User: What is the target, and where does the binder sit?

Expert: It is lactoylglutathione lyase from the Asgard group, possibly one domain of it. The site spans strands, helices and loops, mixing hydrophobic and charged residues.

User: Here is the target: MHHIGIAVKDIKKSIKHHEKVLGYKLSSEIVFDSIQKCNVAMLHHPDDNKVGIELVEPVGEDAPVVNHLKKNIHLYQLAYEVENIEEVLSKARQNGSIIISKPEPSVLFNQKKIAFIFTPDRYIIEFVEK

And the starting 76-residue minibinder: MSENDKYRLTIYDEDGEFLASLGLIEEEALETVEILESQNPKEAFEFRDGDDTTYIFIFDADDDGEEKIVVIERIR

This is the structural model for those sequences.
């Protein structure tokens, strides 16, 4: 598993809560994602730094994640690291997932290819290719 | 790169309730339309409003699932 995406209303307050209560450490700067129209921050725990918490705060009413917040869907995505993203997408399609993006390099993940699917269990998975 | 050509993909259940959303740039939106068409949707629609086009796909669920409605639209 690469990270868990959490939609929040106030990213700075959420960072402090995760640091103070759960022992997480901020492991990125807070950056603006102009495509998703949101502020993003990554947190990792010192005792288990393999899986991150990605906090996502909408900026403006047009941000896609605004609707997630309106519906109280805060734990809105899981992300997995994969060896071969094309193979995983093909398998996902064959097993009832809808492919909702083409594999594209991600600025947030050092140009590694990412893609998104919508599962039969009604949530988004992000794949990050090694 | 066109910062004003942003799109939003939104997924609804058959009752019109919001399930998920994802932001896209225009190139990704057009590629996603092509990918969605290739996945054998039950129905596909286009609606034009001036220069803006909205794409709608309806997918059947597997045997006992619900239909999903995928909407791709420009954000201004």
């Amino acid at each position: 598993m690469h990270h868990i995406g959490i939609a929040v209303k106030d990213i700075k307050k959420s960072i402090k809560h995760h640091e103070k209560v759960l022992g997480y450490k901020l492991s990125s700067e807070i950056v603006f994602d102009s495509i998703q129209k949101c502020n993003v921050a990554m947190l990792h725990h010192p005792d288990d730094n393999k899986v991150g918490i990605e906090l996502v705060e909408p900026v403006g009413e047009d941000a896609p994640v605004v609707n997630h917040l309106k519906k109280n869907i805060h734990l809105y995505q899981l992300a997995y690291e994969v060896e071969n993203i094309e193979e995983v997408l093909s398998k996902a399609r064959q097993n009832g997932s809808i492919i909702i993006s083409k594999p594209e390099p991600s600025v947030l993940f050092n140009q590694k290819k990412i893609a998104f699917i919508f599962t039969p269990d009604r949530y988004i998975i992000e794949f990050v290719e090694k | 790169m066109s910062e004003n050509d942003k799109y939003r993909l939104t997924i609804y259940d058959e009752d019109g309730e919001f399930l998920a959303s994802l932001g896209l740039i225009e190139e990704e939106a057009l590629e996603t339309v092509e990918i969605l068409e290739s996945q054998n949707p039950k129905e596909a629609f286009e609606f034009r409003d001036g220069d803006d086009t909205t794409y709608i796909f309806i997918f059947d669920a597997d045997d006992d699932g619900e239909e999903k409605i995928v909407v791709i639209e420009r954000i201004r």

Expert: All structures and binding outcomes here are computed predictions, not measurements. Mutations are on the binder, and the residues they contact are the target's. Each variant builds on the best design so far, the reference.

User: Isoleucine 35 to proline comes with phenylalanine 59 to methionine. The isoleucine touches Ile99 and Lys102, the phenylalanine Ile98. Does this compromise binding?

Expert: No, predicted binding matches the reference, which stays. Pro35 shifts to Ser101, and Met59 keeps Ile98, suggesting some tolerance at both positions.

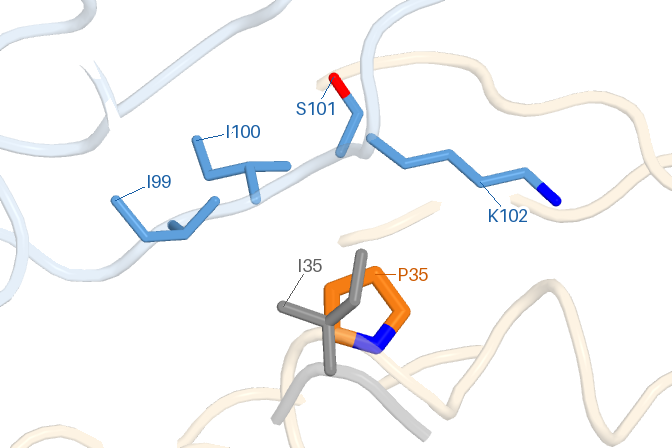
Isoleucine 35 to proline beside target Ile99 to Lys102, with the old side chain gray, the new orange and target residues blue. Only one of the repeated predictions is pictured each time, with dashes for its possible hydrogen bonds; only those that persist from model to model count as bonds in the text.

User: Leu19 rests against Phe118 and Arg122, and Glu66 pairs with that arginine. Where does leucine 19 to tyrosine with glutamate 66 to lysine land?

Expert: On par in the prediction, so neither is kept. Tyr19 adds a hydrogen bond to Arg122, perhaps offsetting salt bridges lost at binder positions 66 and 17.

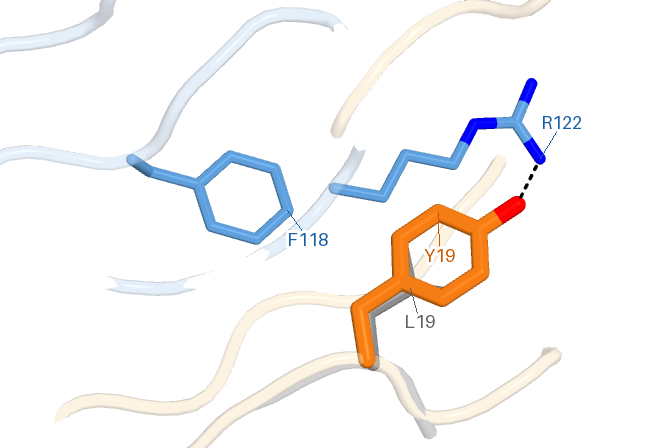
Leucine 19 to tyrosine beside target Phe118 and Arg122.

User: Lys6 grazes Ser34 and Lys37, and binder Asp62 grazes Gly96. Do lysine 6 to arginine and aspartate 62 to arginine make a stronger partner?

Expert: Yes, a stronger predicted partner, and the new reference. Arg6 lies against Lys37 despite their like charges and forms a salt bridge with target Asp62. Arg62 finds no stable contact, so the bridge may explain the gain, though neither mutation is tested alone.

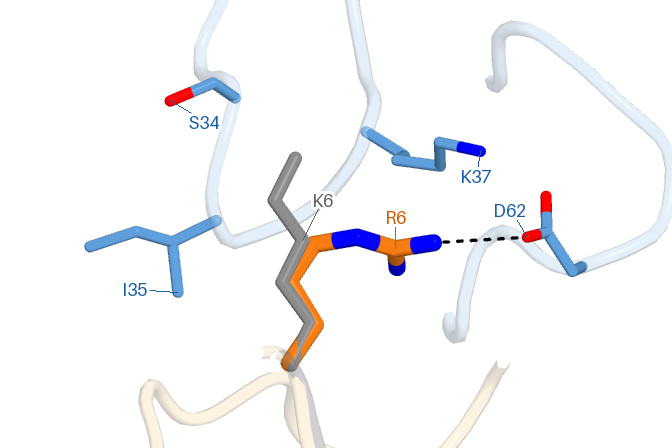
Lysine 6 to arginine beside target Lys37 and Asp62.

User: Ile11 sits on Phe118, while Leu36 skims Ile98 and Ile99. Do isoleucine 11 to glutamine and leucine 36 to phenylalanine compromise binding?

Expert: Yes, severely in the prediction. No reliable pose emerges, so contacts cannot explain it, though polar glutamine may suit the aromatic patch poorly.

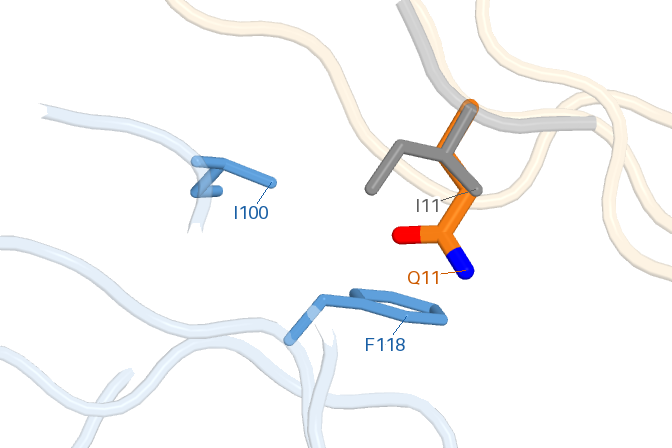
Isoleucine 11 to glutamine, overlaid on the earlier pose, beside target Ile100 and Phe118.

User: Where does leucine 19 to arginine with glutamate 28 to asparagine land? The leucine contacts Phe118 and Arg122, and the glutamate brushes target Ile35.

Expert: Below the reference, as modelled. Arg19 keeps both neighbours but may be repelled by Arg122. Asn28 hardly reaches Glu104.

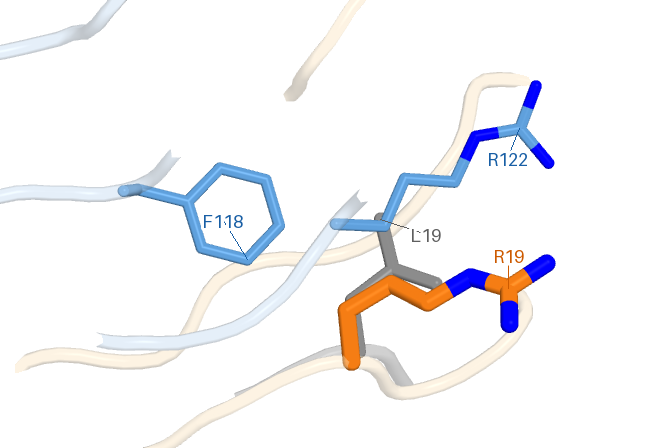
Leucine 19 to arginine beside target Phe118 and Arg122.

User: Leu9 touches Ile100, Gly23's backbone hydrogen-bonds to Gln36, and Ile75 grazes target Asp62. Do leucine 9 to tyrosine, glycine 23 to histidine and isoleucine 75 to histidine make a stronger partner?

Expert: No, a far weaker one is predicted, without a dependable pose. Rings at strand positions 9 and 23 may crowd the interface.

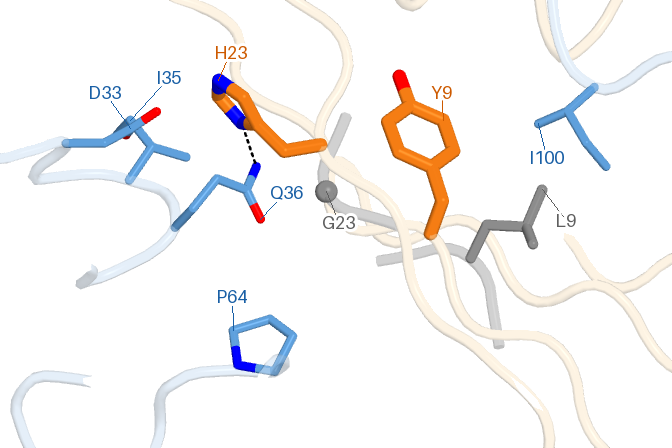
Glycine 23 to histidine and leucine 9 to tyrosine beside target Gln36, Pro64 and Ile100.

User: Arg8 just reaches target Asp62, while Leu24 and Glu28 brush target Ile35. Do arginine 8 to glutamate, leucine 24 to arginine and glutamate 28 to glutamine compromise binding?

Expert: No, this is a large predicted improvement, and all three carry forward. Glu8 rests on Pro64, Arg24 forms a salt bridge with Glu104, and Gln28 hydrogen-bonds to that same glutamate. Binder Glu34 also gains a bridge to Lys102. Giving acidic Glu104 a positive charge and a neutral donor plausibly helps, though the credit cannot be divided.

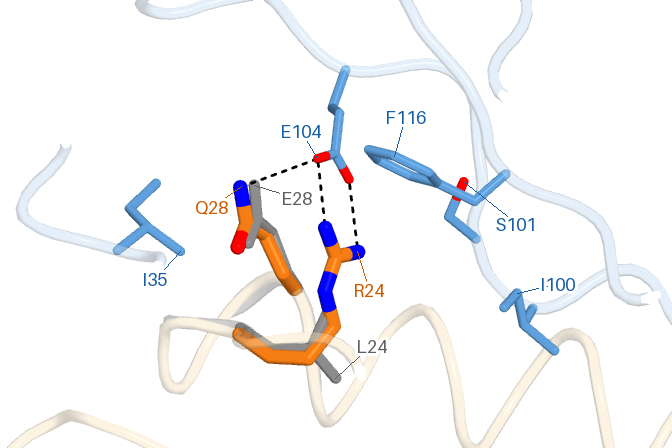
Leucine 24 to arginine and glutamate 28 to glutamine beside target Ile35 and Glu104.

User: Gln28 now holds Glu104, and Asp63 touches Pro120. Where does glutamine 28 to isoleucine with aspartate 63 to isoleucine land?

Expert: Far below the reference in the prediction, with its placement uncertain. Isoleucine's side chain cannot hydrogen-bond to Glu104, which may contribute.

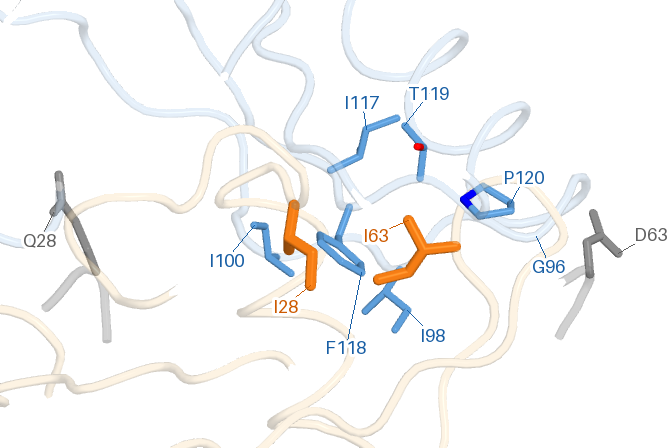
Glutamine 28 and aspartate 63 to isoleucine, overlaid on the earlier pose, beside target Ile100 and Pro120.

User: Leu9 contacts Ile100, and Arg24 pairs with Glu104. Do leucine 9 to isoleucine and arginine 24 to proline make a stronger partner?

Expert: No, a much weaker one is expected, with no trustworthy pose. Proline removes the charge and may distort the strand.

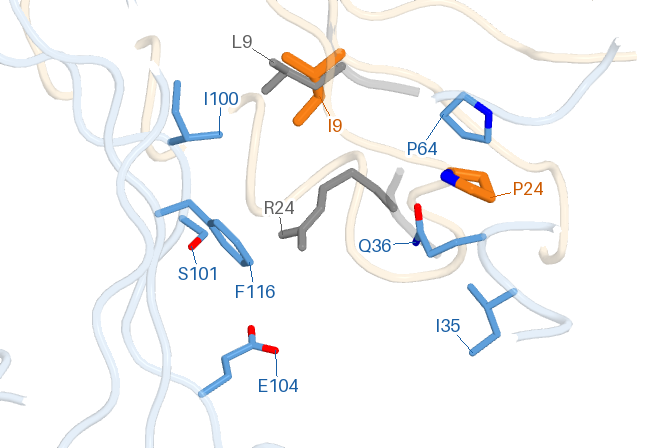
Arginine 24 to proline and leucine 9 to isoleucine beside target Ile100 and Glu104.

User: Phe18 lies against Asn67, His68 and Lys71, and Gly23 bonds to Gln36. Do phenylalanine 18 to methionine and glycine 23 to tyrosine compromise binding?

Expert: Yes, predicted binding falls sharply. Those contacts survive, and Tyr23 adds others, including target Asp62 and Pro64, but binder Ile75 and Glu8 lose those respective partners. The ring may displace its neighbours.

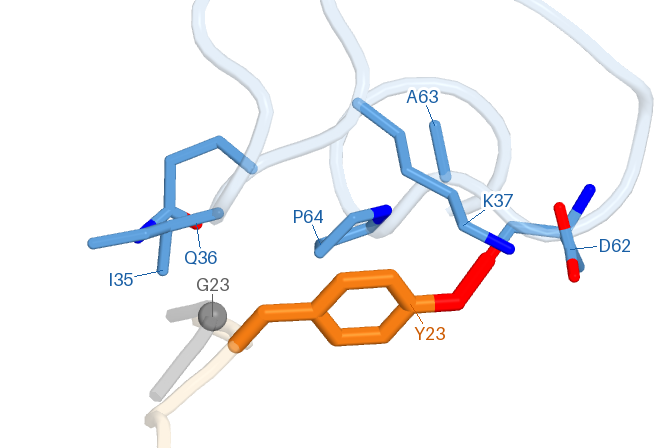
Glycine 23 to tyrosine beside target Gln36, Asp62 and Pro64.

User: Glu8 touches Pro64, Ile11 touches Phe118, and Phe18 meets the helix around His68. Where do glutamate 8 to phenylalanine, isoleucine 11 to tryptophan and phenylalanine 18 to glutamine land?

Expert: Far below the reference, as computed, and without a credible pose. Added strand bulk or the lost aromatic ring could be responsible.

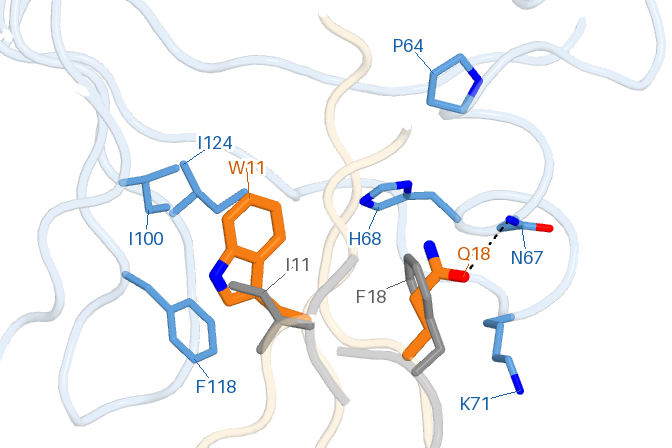
Phenylalanine 18 to glutamine and isoleucine 11 to tryptophan beside target His68, Lys71 and Phe118.

User: Ser21 hydrogen-bonds to Pro64 and His68, Gln39 touches Arg93 and bonds to Ile99's backbone, and Arg62 now contacts Gly96. Do serine 21 to glutamate, glutamine 39 to phenylalanine and arginine 62 to aspartate make a stronger partner?

Expert: No, a far weaker predicted partner, with no settled placement. Losing side-chain hydrogen bonds to the target's backbone is one possible cause.

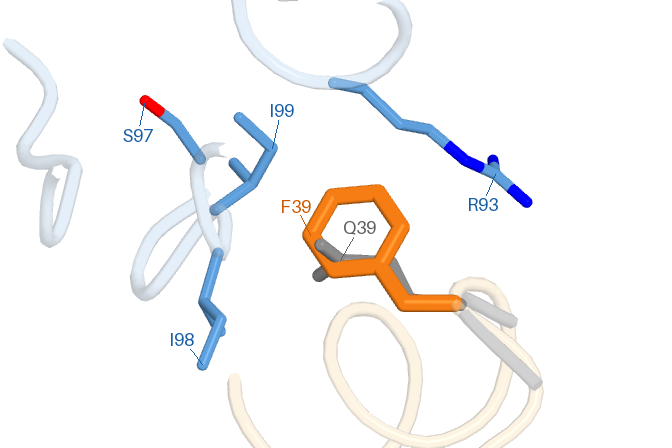
Glutamine 39 to phenylalanine, overlaid on the earlier pose, beside target Arg93 and Ile99.

User: Arg6 pairs with target Asp62, and Glu17 with Lys71. Do arginine 6 to methionine and glutamate 17 to aspartate compromise binding?

Expert: Yes, predicted binding weakens. Met6 touches target Ile35 and Lys37, while the shorter Asp17 has no lasting contact. Losing both salt bridges probably outweighs that packing.

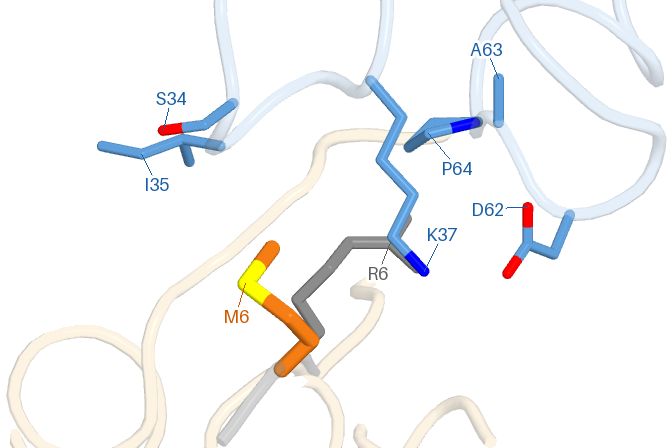
Arginine 6 to methionine beside target Ile35, Lys37 and Asp62.

User: Leu22 sits on Ile100 and Phe116, and Arg62 on Gly96. Where does leucine 22 to arginine with arginine 62 to aspartate land?

Expert: Below the reference in the prediction. Arg22 hydrogen-bonds to Gln77 and touches Phe116 and Ile124, but binder positions 22 and 32 lose Ile100. The new aspartate only skims Gly96 and Pro120. Charge in a hydrophobic patch may be costly.

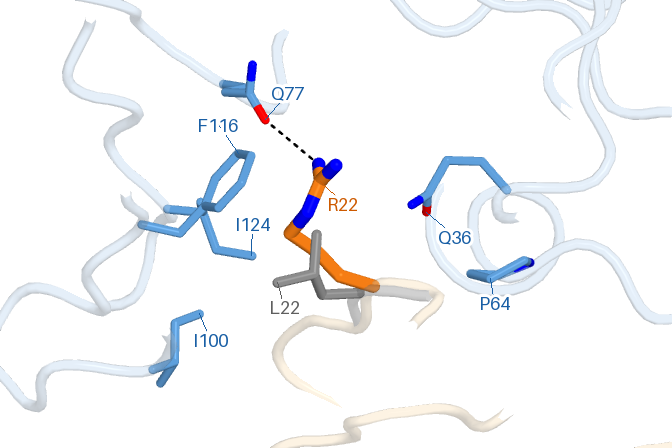
Leucine 22 to arginine beside target Gln77, Ile100, Phe116 and Ile124.

User: Glu31 touches Lys102, and Lys68 lies on Ile98 and Phe118 near positive Arg122. Do glutamate 31 to aspartate and lysine 68 to asparagine make a stronger partner?

Expert: Yes, a stronger one is predicted, and it becomes the reference. Asp31 forms a salt bridge with Lys102, and Asn68 keeps its packing while hydrogen-bonding to Arg122. That arginine also trades binder Asp64 for Glu14 as a partner. Relieved repulsion and better pairing may both contribute.

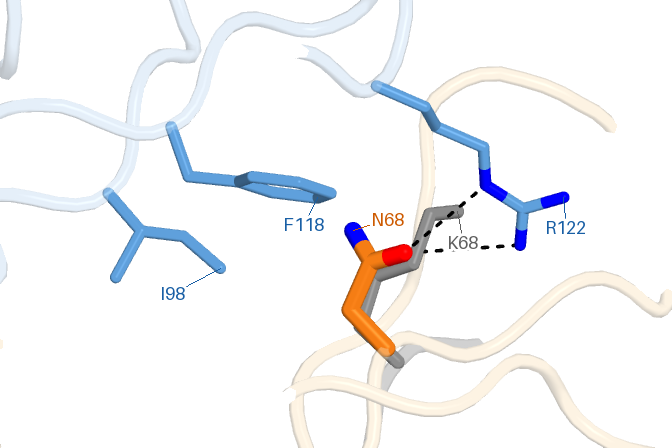
Lysine 68 to asparagine beside target Ile98, Phe118 and Arg122.

User: Arg24 pairs with Glu104, and Gln39 bonds to Arg93 and Ile99. Do arginine 24 to tyrosine and glutamine 39 to phenylalanine compromise binding?

Expert: Yes, the predicted loss is large. Tyr24 bonds to Ile100's backbone instead, binder Gln28 loses its bond to Glu104, and Phe39 packs without hydrogen bonds. The rings apparently cannot replace that polar network.

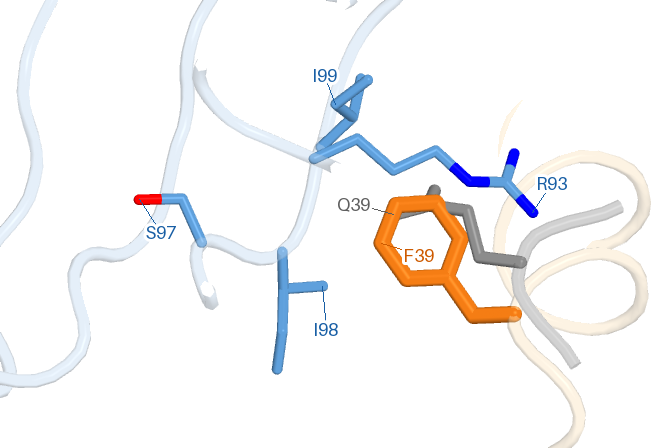
Glutamine 39 to phenylalanine beside target Arg93, Ile98 and Ile99.

User: Binder Ile35 touches Ile99, while Glu26 and Glu73 lack steady partners. Where do glutamate 26 to phenylalanine, isoleucine 35 to leucine and glutamate 73 to arginine land?

Expert: On par, as modelled, so the reference stands. Leu35 keeps Ile99 and adds Ser101, while the others remain unengaged, which probably explains why little changes.

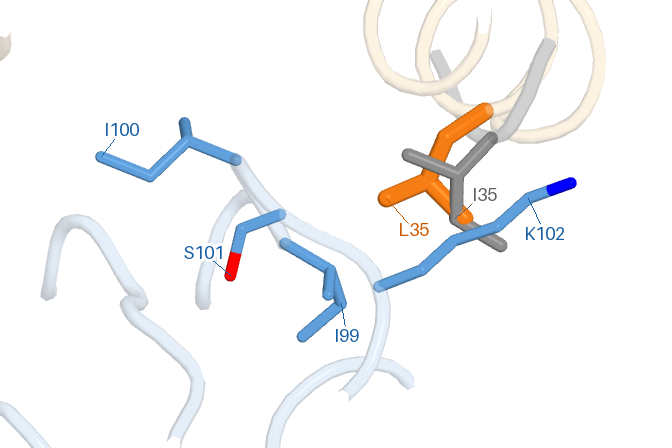
Isoleucine 35 to leucine beside target Ile99 and Ser101.

User: Arg6 contacts target Lys37 and Asp62, and Glu8 touches Pro64. Do arginine 6 to proline and glutamate 8 to proline make a stronger partner?

Expert: No, a much weaker one is predicted. Pro6 meets target Ile35 and Lys37, and Pro8 keeps Pro64, but binder positions 6, 17 and 24 lose their salt bridges. Two prolines may distort the strand and shift the interface.

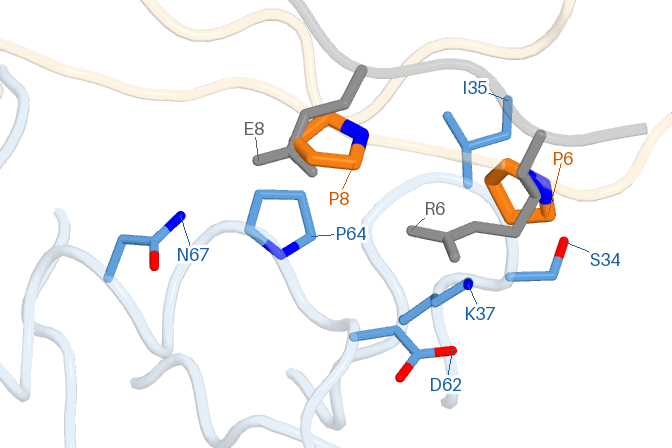
Arginine 6 and glutamate 8 to proline beside target Lys37, Asp62 and Pro64.

User: Which design is best overall?

Expert: The one carrying Arg6, Glu8, Arg24, Gln28, Asp31, Arg62 and Asn68. It is predicted to bind far better than the start, with a confidently modelled interface: MSENDRYELTIYDEDGEFLASLGRIEEQALDTVEILESQNPKEAFEFRDGDDTTYIFIFDARDDGEENIVVIERIR

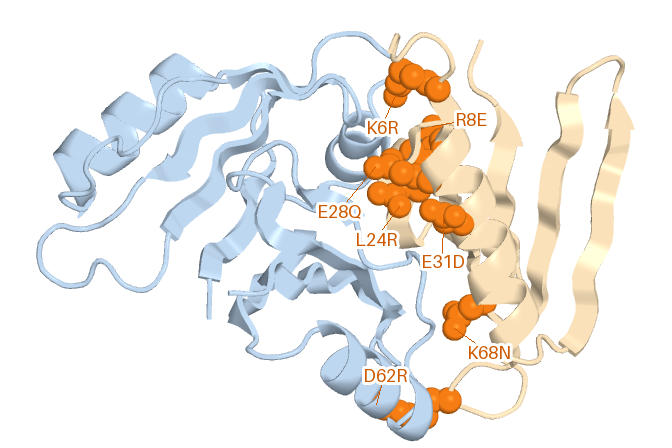
The final complex, with the target pale blue, the binder pale orange and mutated side chains as orange spheres.

User: What does this target want from a binder?

Expert: The predictions favor a hydrophobic centre, with binder Leu9, Ile11, Leu19, Ala20 and Leu22 covering target Ile100, Phe116, Phe118 and Ile124, and binder Phe18 against the His68 helix.

Around it, they favor complementary polar groups: arginines at 6 and 24 for target Asp62 and Glu104, acids at 17 for Lys71 and at 31 and 34 for Lys102, and amides at 28, 39 and 68 for Glu104, Ile99's backbone and Arg122. Binder position 35 tolerates change.

They disfavor strand prolines, bulky replacements for Gly23, arginine at 19 or 22, and trading polar bonds for packing alone. Because mutations come in groups, each single-position preference remains an inference.